Fitting a minibinder to the esterase YqiA

A binder at this site on YqiA, an esterase from Fastidiosibacteraceae, had to cover a hydrophobic patch of helix and loop while accommodating the polar and charged side chains within and around it. All structures and changes in binding described here were computed, and none was measured.

Target sequence: MTNNYFLYLHGFQGSPNSPKAQKLKAWLSDQFPEASIDAPELPMQTKAALDLTHKLLDDAKTDNKVIIGSSLGGYMAHLLKQTRDDVAKVILINPAARLDLIAQMPAYNHMHDEAMALFNAMPKTLTSLSDYLLLLQEDDQTTPINLALAVFNGAQIDLKSGQGHAYSDIEVSFDVIRQFLTVHSTVCDS

Starting binder, 64 residues: MEELLRQIEKFYEFARPKISKEDAEYFKELIEKFKENLDDPEILEKVLKFNQKVFSYVIYKAQN

Folding the sequences together gives this model.
């Protein structure tokens, strides 16, 4: 079956049931009624979270796997795209980038080892950035967009402002998401 | 890289009154070097490291 599989990855101490996640899941179900959608509660430990996501992706028997990740979940989506050959596209919402630099902040000392483990697992040379859509808020005071802009040079970038790190009004970006999922898939076939 | 430069300059203007004069001058110097060669990975790394250092200082201060 060639229907989409959508995997939503929440951020650190986040929830698959946040308003952003619920709005996105409902919209995806409406726009892609044949699609399968998973939004797991991720374990706090990096290895357990990665094992769960790999199992979900392995169990999804479609060629059209799309991962959508917020904040730390965005970094995980990025990692899965770079380390697997079966992820067609990723959509990153205010993603964490450069976890080595973020892990140095005192506010993140409690997750330092987990962040460094994720950073060290990332390939040094990145590929297929045209398969990426970034949804960034200029007023994000948790994960500065400058790191994401540097890491994801070559991706499709959508810059908005006013929603901060939470990106709570995600529906303002549904048109960009739909266009990305439709147009880029066609272009990449050649 | 043009958008990254624009956003770094925006952050610099926001941050400069909230950090020491020495840090502001150094940040400006790094940004000017980055403008001279947007493809230089060593300058980019220095800019990103300092941007993050300034970001964490400004955000931590605002929270406390």
């Amino acid at each position: 079956m060639t229907n989409n599989y959508f995997l939503y990855l929440h951020g650190f101490q986040g929830s698959p049931n946040s308003p952003k996640a619920q709005k996105l899941k409902a919209w995806l179900s409406d726009q892609f009624p044949e699609a399968s959608i998973d939004a797991p509660e991720l374990p706090m430990q990096t290895k357990a979270a990665l094992d769960l996501t790999h199992k979900l992706l392995d169990d999804a028997k479609t060629d059209n796997k799309v991962i959508i990740g917020s904040s730390l979940g965005g970094y995980m989506a990025h990692l899965l795209k770079q380390t697997r050959d079966d992820v067609a596209k990723v959509i990153l919402i205010n993603p964490a980038a450069r976890l080595d630099l973020i892990a140095q902040m005192p506010a993140y000392n409690h997750m330092h080892d987990e962040a460094m483990a994720l950073f060290n697992a990332m390939p040094k040379t990145l590929t297929s950035l045209s398969d990426y859509l970034l949804l960034l808020q200029e007023d994000d005071q948790t994960t500065p967009i400058n790191l994401a802009l540097a890491v994801f040079n070559g991706a499709q970038i959508d810059l908005k402002s006013g929603q901060g790190h939470a990106y709570s009004d995600i529906e303002v970006s549904f048109d960009v998401i739909r266009q990305f999922l439709t147009v880029h898939s066609t272009v990449c076939d050649s | 890289m043009e958008e990254l430069l624009r956003q770094i300059e925006k952050f610099y203007e926001f941050a400069r009154p909230k950090i020491s004069k020495e840090d502001a001058e150094y940040f400006k110097e790094l940004i000017e070097k980055f403008k001279e060669n947007l493809d230089d990975p060593e300058i980019l790394e220095k800019v990103l490291k300092f941007n993050q250092k300034v970001f964490s200082y400004v955000i931590y201060k605002a929270q406390n």

The binder initially used its N-terminus and first helix to reach target E138, N146, L149 and N153, and its third helix to span the surface from target R98 to Q141. Each step mutated the baseline, the best design so far. Mutations always refer to the binder.

The N51Y/Q52N variant was predicted to engage the target far less strongly than the starting design. Binder N51 had hydrogen-bonded to target N146, and Q52 had lain against target L101. The variant had no reliable pose; a bulky tyrosine may have disrupted the hydrogen bond, but neither mutation was tested alone.

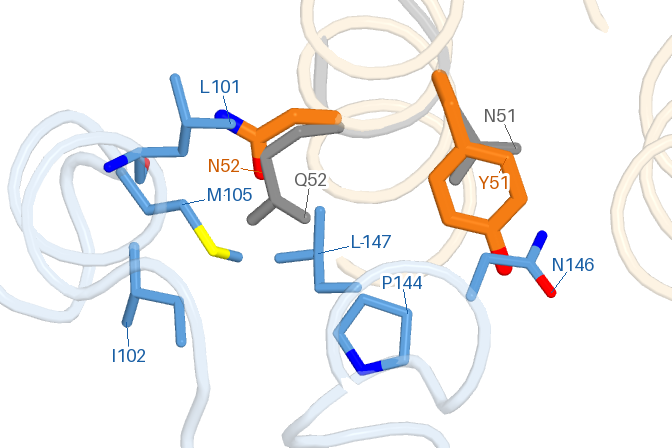
N51Y/Q52N overlaid on the earlier pose near target L101 and N146, with old side chains gray, new ones orange and target residues blue. The close-ups each come from a single predicted structure, whose polar contacts are dashed; the text counts only contacts that most of the models share.

For E45G/Q52R, the computed change in binding was a large decrease, again without a dependable pose. Glycine removed the carboxylate that had paired with target R98, while arginine brought positive charge to the hydrophobic surface around target L101. Either could have been costly.

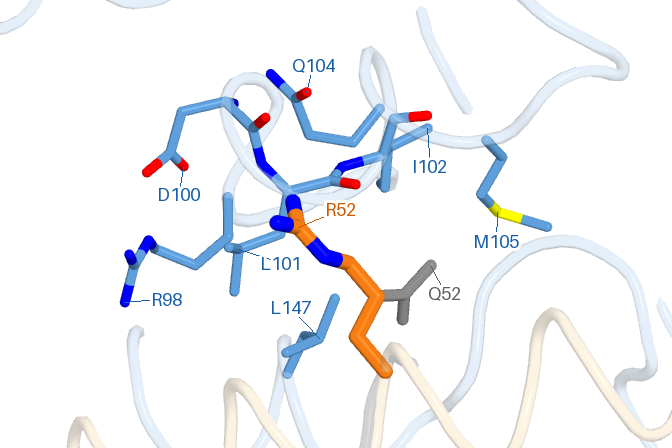
Q52R overlaid on the earlier pose near target R98, L101 and M105.

With L48Q/I59L, predicted affinity fell. Binder L48 had packed against target L147 and A150, and I59 against target Q141. The new pose was uncertain, though a polar amide plausibly suited that nonpolar patch less well than leucine.

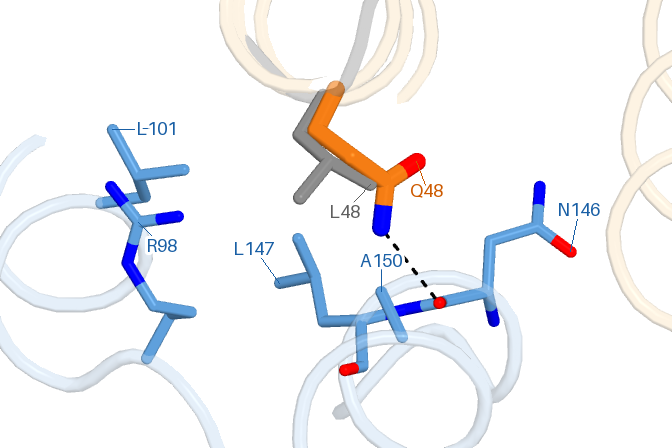
L48Q beside target L147 and A150.

E3L/S56V seemed to help binding in the model and became the baseline. Binder E3 had sat near the like charge of target E138. Leucine removed that repulsion, kept contact with target L149 and exchanged L159 for I157, which probably explains the gain. Binder position 56 only grazed target M105 before and after.

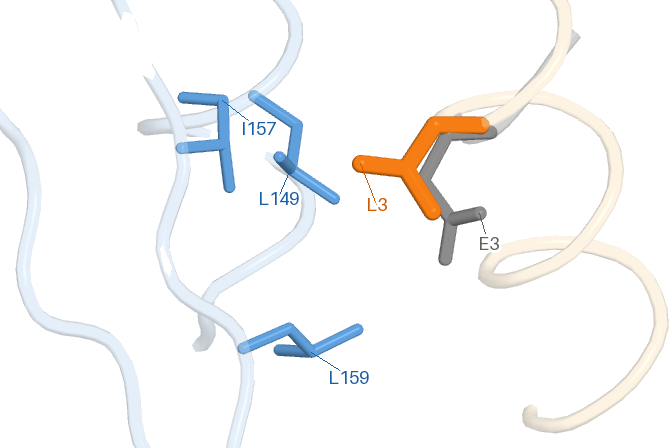
E3L with target L149, I157 and L159.

M1N/K10R/V56K was predicted to destabilize the complex greatly. Binder M1 had rested on target N153 and hydrogen-bonded to it through the backbone, K10 had formed a salt bridge with target E138, and V56 had brushed target M105. Arginine preserved the charge at position 10, but without a trustworthy pose the loss could not be traced.

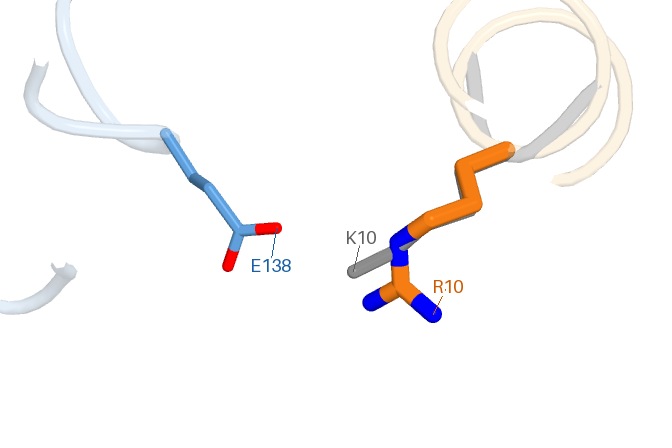
K10R overlaid on the earlier pose beside target E138.

I8S/F55V was computed to be unfavorable. The ring of binder F55 had spanned target M105, Q141 and P144, whereas valine reached only P144. Serine gave up a marginal contact with target N146, and binder L3 lost target I157. The reduced coverage at position 55 seemed the likelier cause.

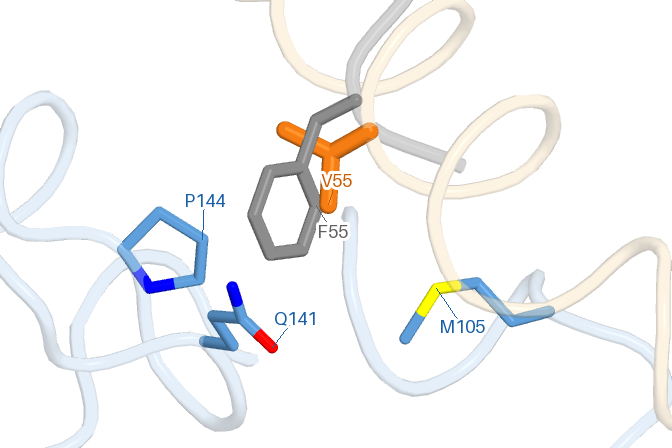
F55V with target M105, Q141 and P144.

The L4I/Q52I variant engaged the target much less strongly than the baseline in the prediction. Binder I4 kept target L149 and A150 but lost N146, and M1 slipped off target N153. Yet I52 settled against target P144 and L147, which glutamine had only skimmed, and binder L48 gained target N146. The contacts did not readily explain so large a loss.

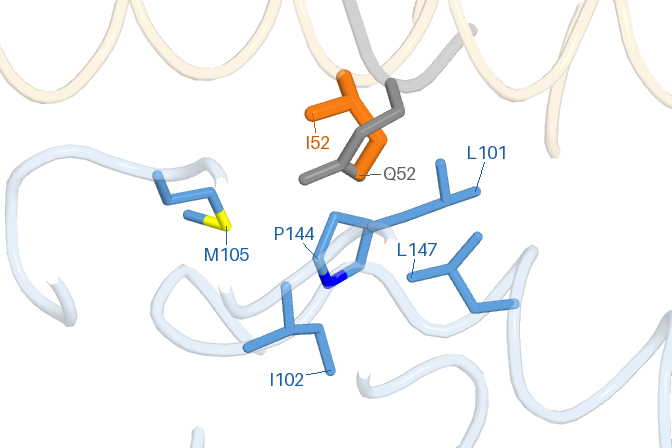
Q52I with target L101, M105, P144 and L147.

L3M/Q7V/F55V gave a large decrease in predicted binding. Binder M3 added contact with target L159, but V7 could not make glutamine's hydrogen bond to target E138, and V55 scarcely reached target P144. The extra methionine packing apparently did not compensate.

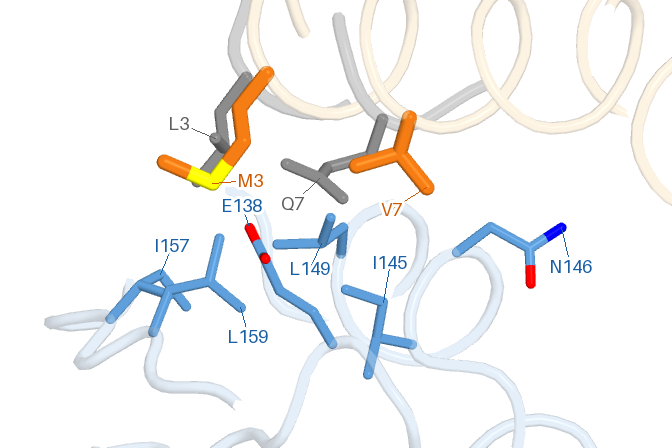
L3M and Q7V with target E138, L149, I157 and L159.

With K49R/Q52V, predicted affinity rose, and both mutations were carried forward. Binder V52 packed against target L101, M105 and L147, where glutamine had made only glancing contacts. R49 lay more fully against target L101 than lysine had, despite the nearby positive charge of target R98. Binder V56 gained target P106, while M1 lost its packing on target N153. Closer nonpolar packing probably drove the improvement, though credit could not be divided.

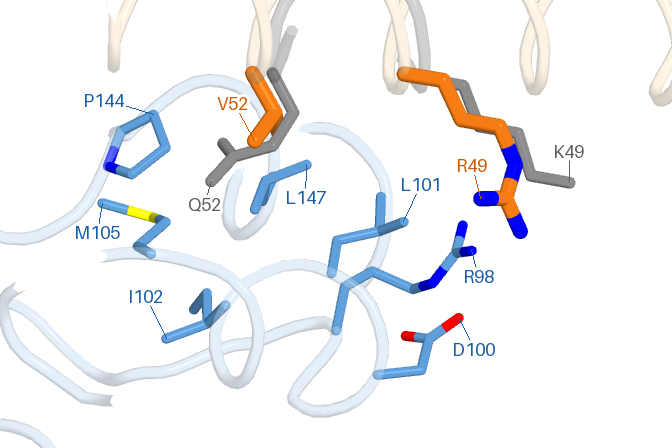
K49R/Q52V with target R98, L101, M105 and L147.

I8L/E45D/Y60E also appeared to help modelled binding and joined the baseline. The shorter binder D45 kept the salt bridge to target R98 without glutamate's close approach to target D100, plausibly easing repulsion. L8 kept contact with target N146, and E60 just brushed target P106, where tyrosine had made no lasting contact. Binder M1 regained its hold on target N153.

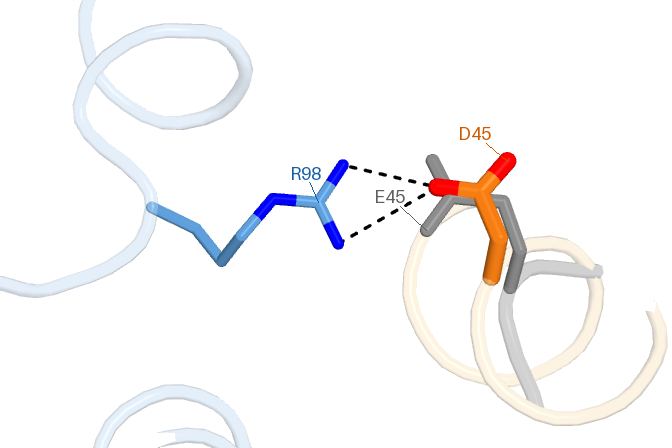
E45D beside target R98.

M1S/V52I/F55I strongly destabilized the computed complex. Binder S1 lost the backbone hydrogen bond to target N153, and I52 lost target L101. I55 retained only target P144, whereas phenylalanine had covered target M105 and the loop from Q141 to P144. Binder L8 and I59 also lost contacts. As with valine, a branched side chain at position 55 seemed unable to replace the ring.

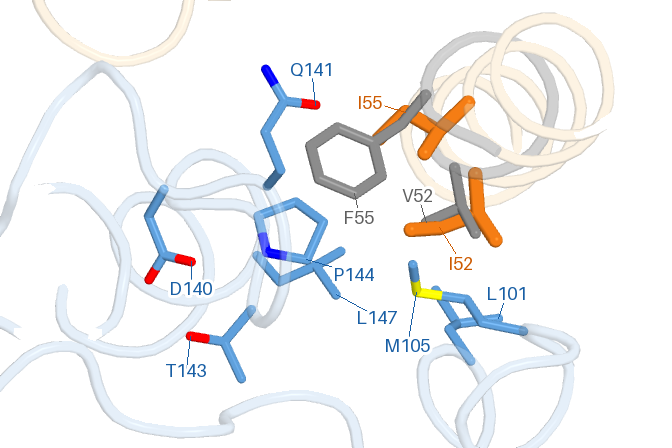
V52I/F55I with target L101, M105, Q141 and P144.

L3M/L8F/L48A was predicted to be highly unfavorable. Alanine was apparently too short to reproduce the packing of binder L48 on target L147 and A150. M3 lost target L149, F8 merely kept target N146, and M1 lost its hydrogen bond to target N153, so the damage may have been shared.

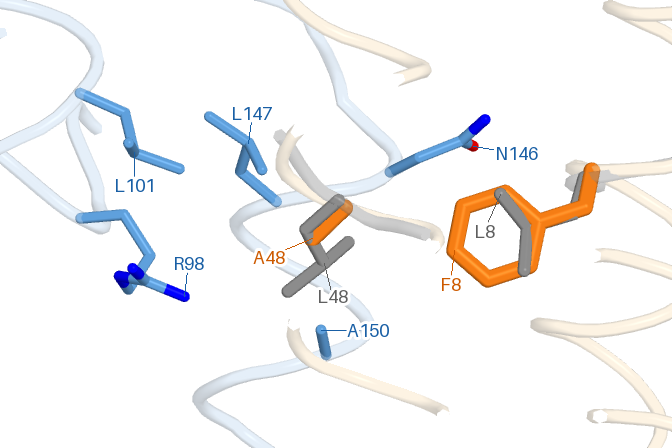
L8F and L48A with target N146, L147 and A150.

The E25D/N64Q variant was expected to engage the target about as strongly as the baseline and was not adopted. Neither position, in the binder's second helix and at its C-terminus, made lasting target contact before or after.

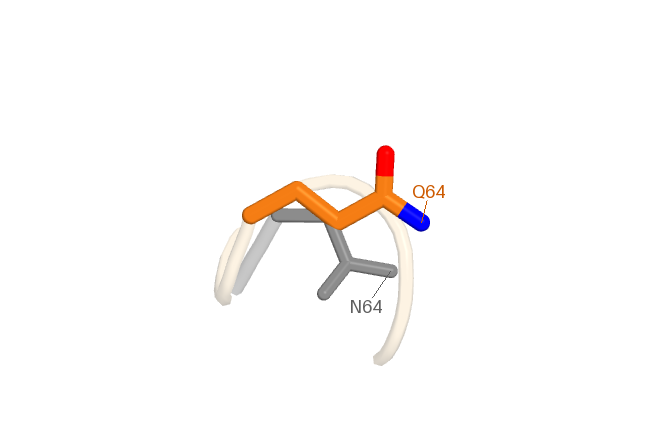
N64Q, with no target residue close enough to draw.

For K35G/Y57G, the computed change in binding was essentially none, and the baseline stood. Both positions stayed clear of the target. Glycine generally weakens helices, so this outcome was no assurance about folding stability.

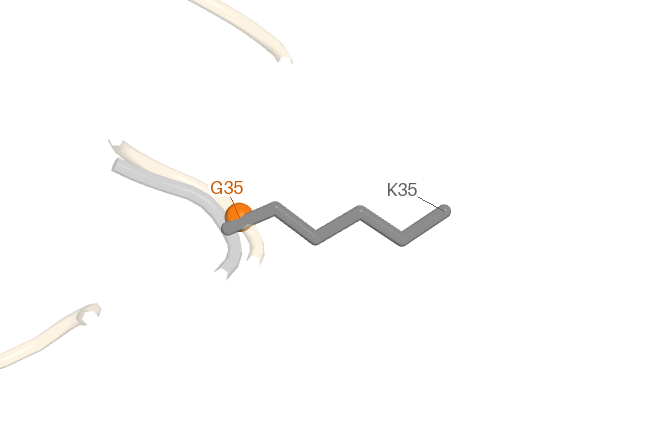
K35G, with no target residue close enough to draw.

With Q7L/R49F, predicted affinity fell sharply. Binder L7 still touched target L149 and L159 but, like valine earlier, could not hydrogen-bond to target E138. F49 spread onto target Q104 and M105 but forfeited the salt bridge that R49 had by then formed with target D100. Binder M1, L3 and V52 lost packing too. The added hydrophobic surface seemed a poor trade for the polar pairings.

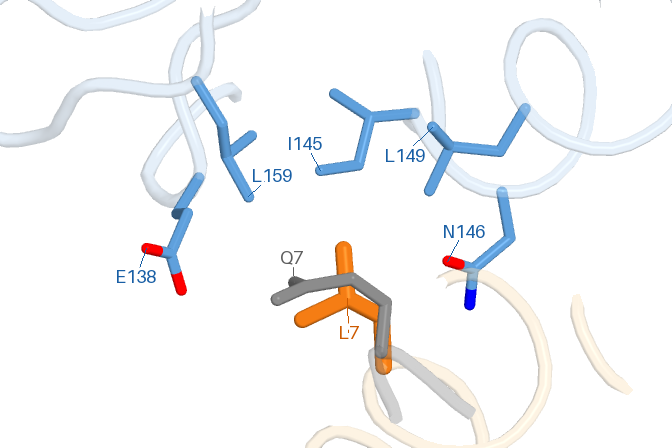
Q7L with target E138, L149 and L159.

E9Q/I43A seemed not to matter for predicted binding and was not kept. Although both positions belonged to the binder's contacting helices, neither touched the target consistently, with old or new side chains.

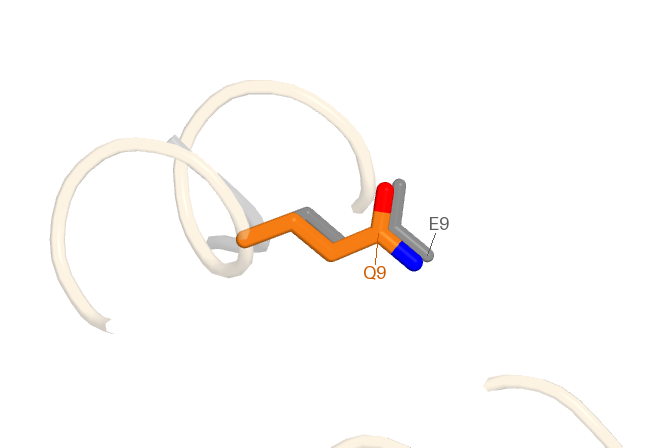
E9Q, with no target residue close enough to draw.

The best design combined E3L/I8L/E45D/K49R/Q52V/S56V/Y60E. It was predicted to bind far better than the start, with a confidently modelled interface.

Final binder: MELLLRQLEKFYEFARPKISKEDAEYFKELIEKFKENLDDPEILDKVLRFNVKVFVYVIEKAQN

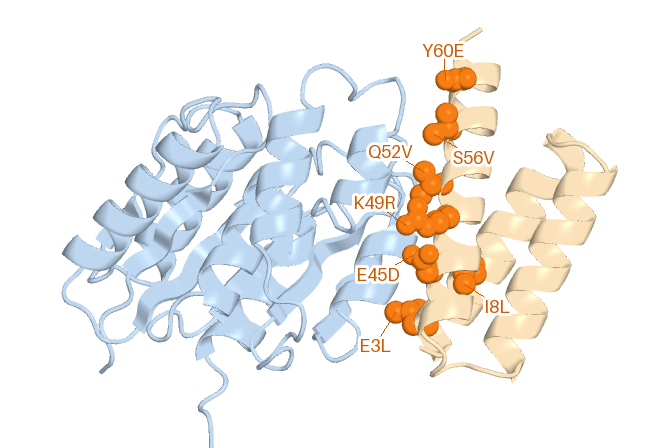
The final complex, with the target pale blue, the binder pale orange and side chains differing from the start as orange spheres.

The predictions favored a closely fitted hydrophobic interface supported by specific polar partners, although mutations always came in groups and each preference is an inference. On the binder's third helix, that meant leucine at 48 over target L147 and A150, a compact valine at 52 against target L101, M105 and L147, and phenylalanine at 55 across the target loop, with V56 and I59 extending the contact. On the first helix, leucines at 3 and 4 covered target L149 and its neighbors, L8 met target N146, and the preceding M1 held target N153.

The favored polar pairings were binder Q7 and K10 with target E138, D45 with target R98, R49 with target D100, and N51 with target N146. The predictions argued against an acid at binder position 3, a nonpolar residue at 7, a small or polar one at 48, isoleucine, asparagine or arginine at 52, and replacing the ring at 55 with valine or isoleucine.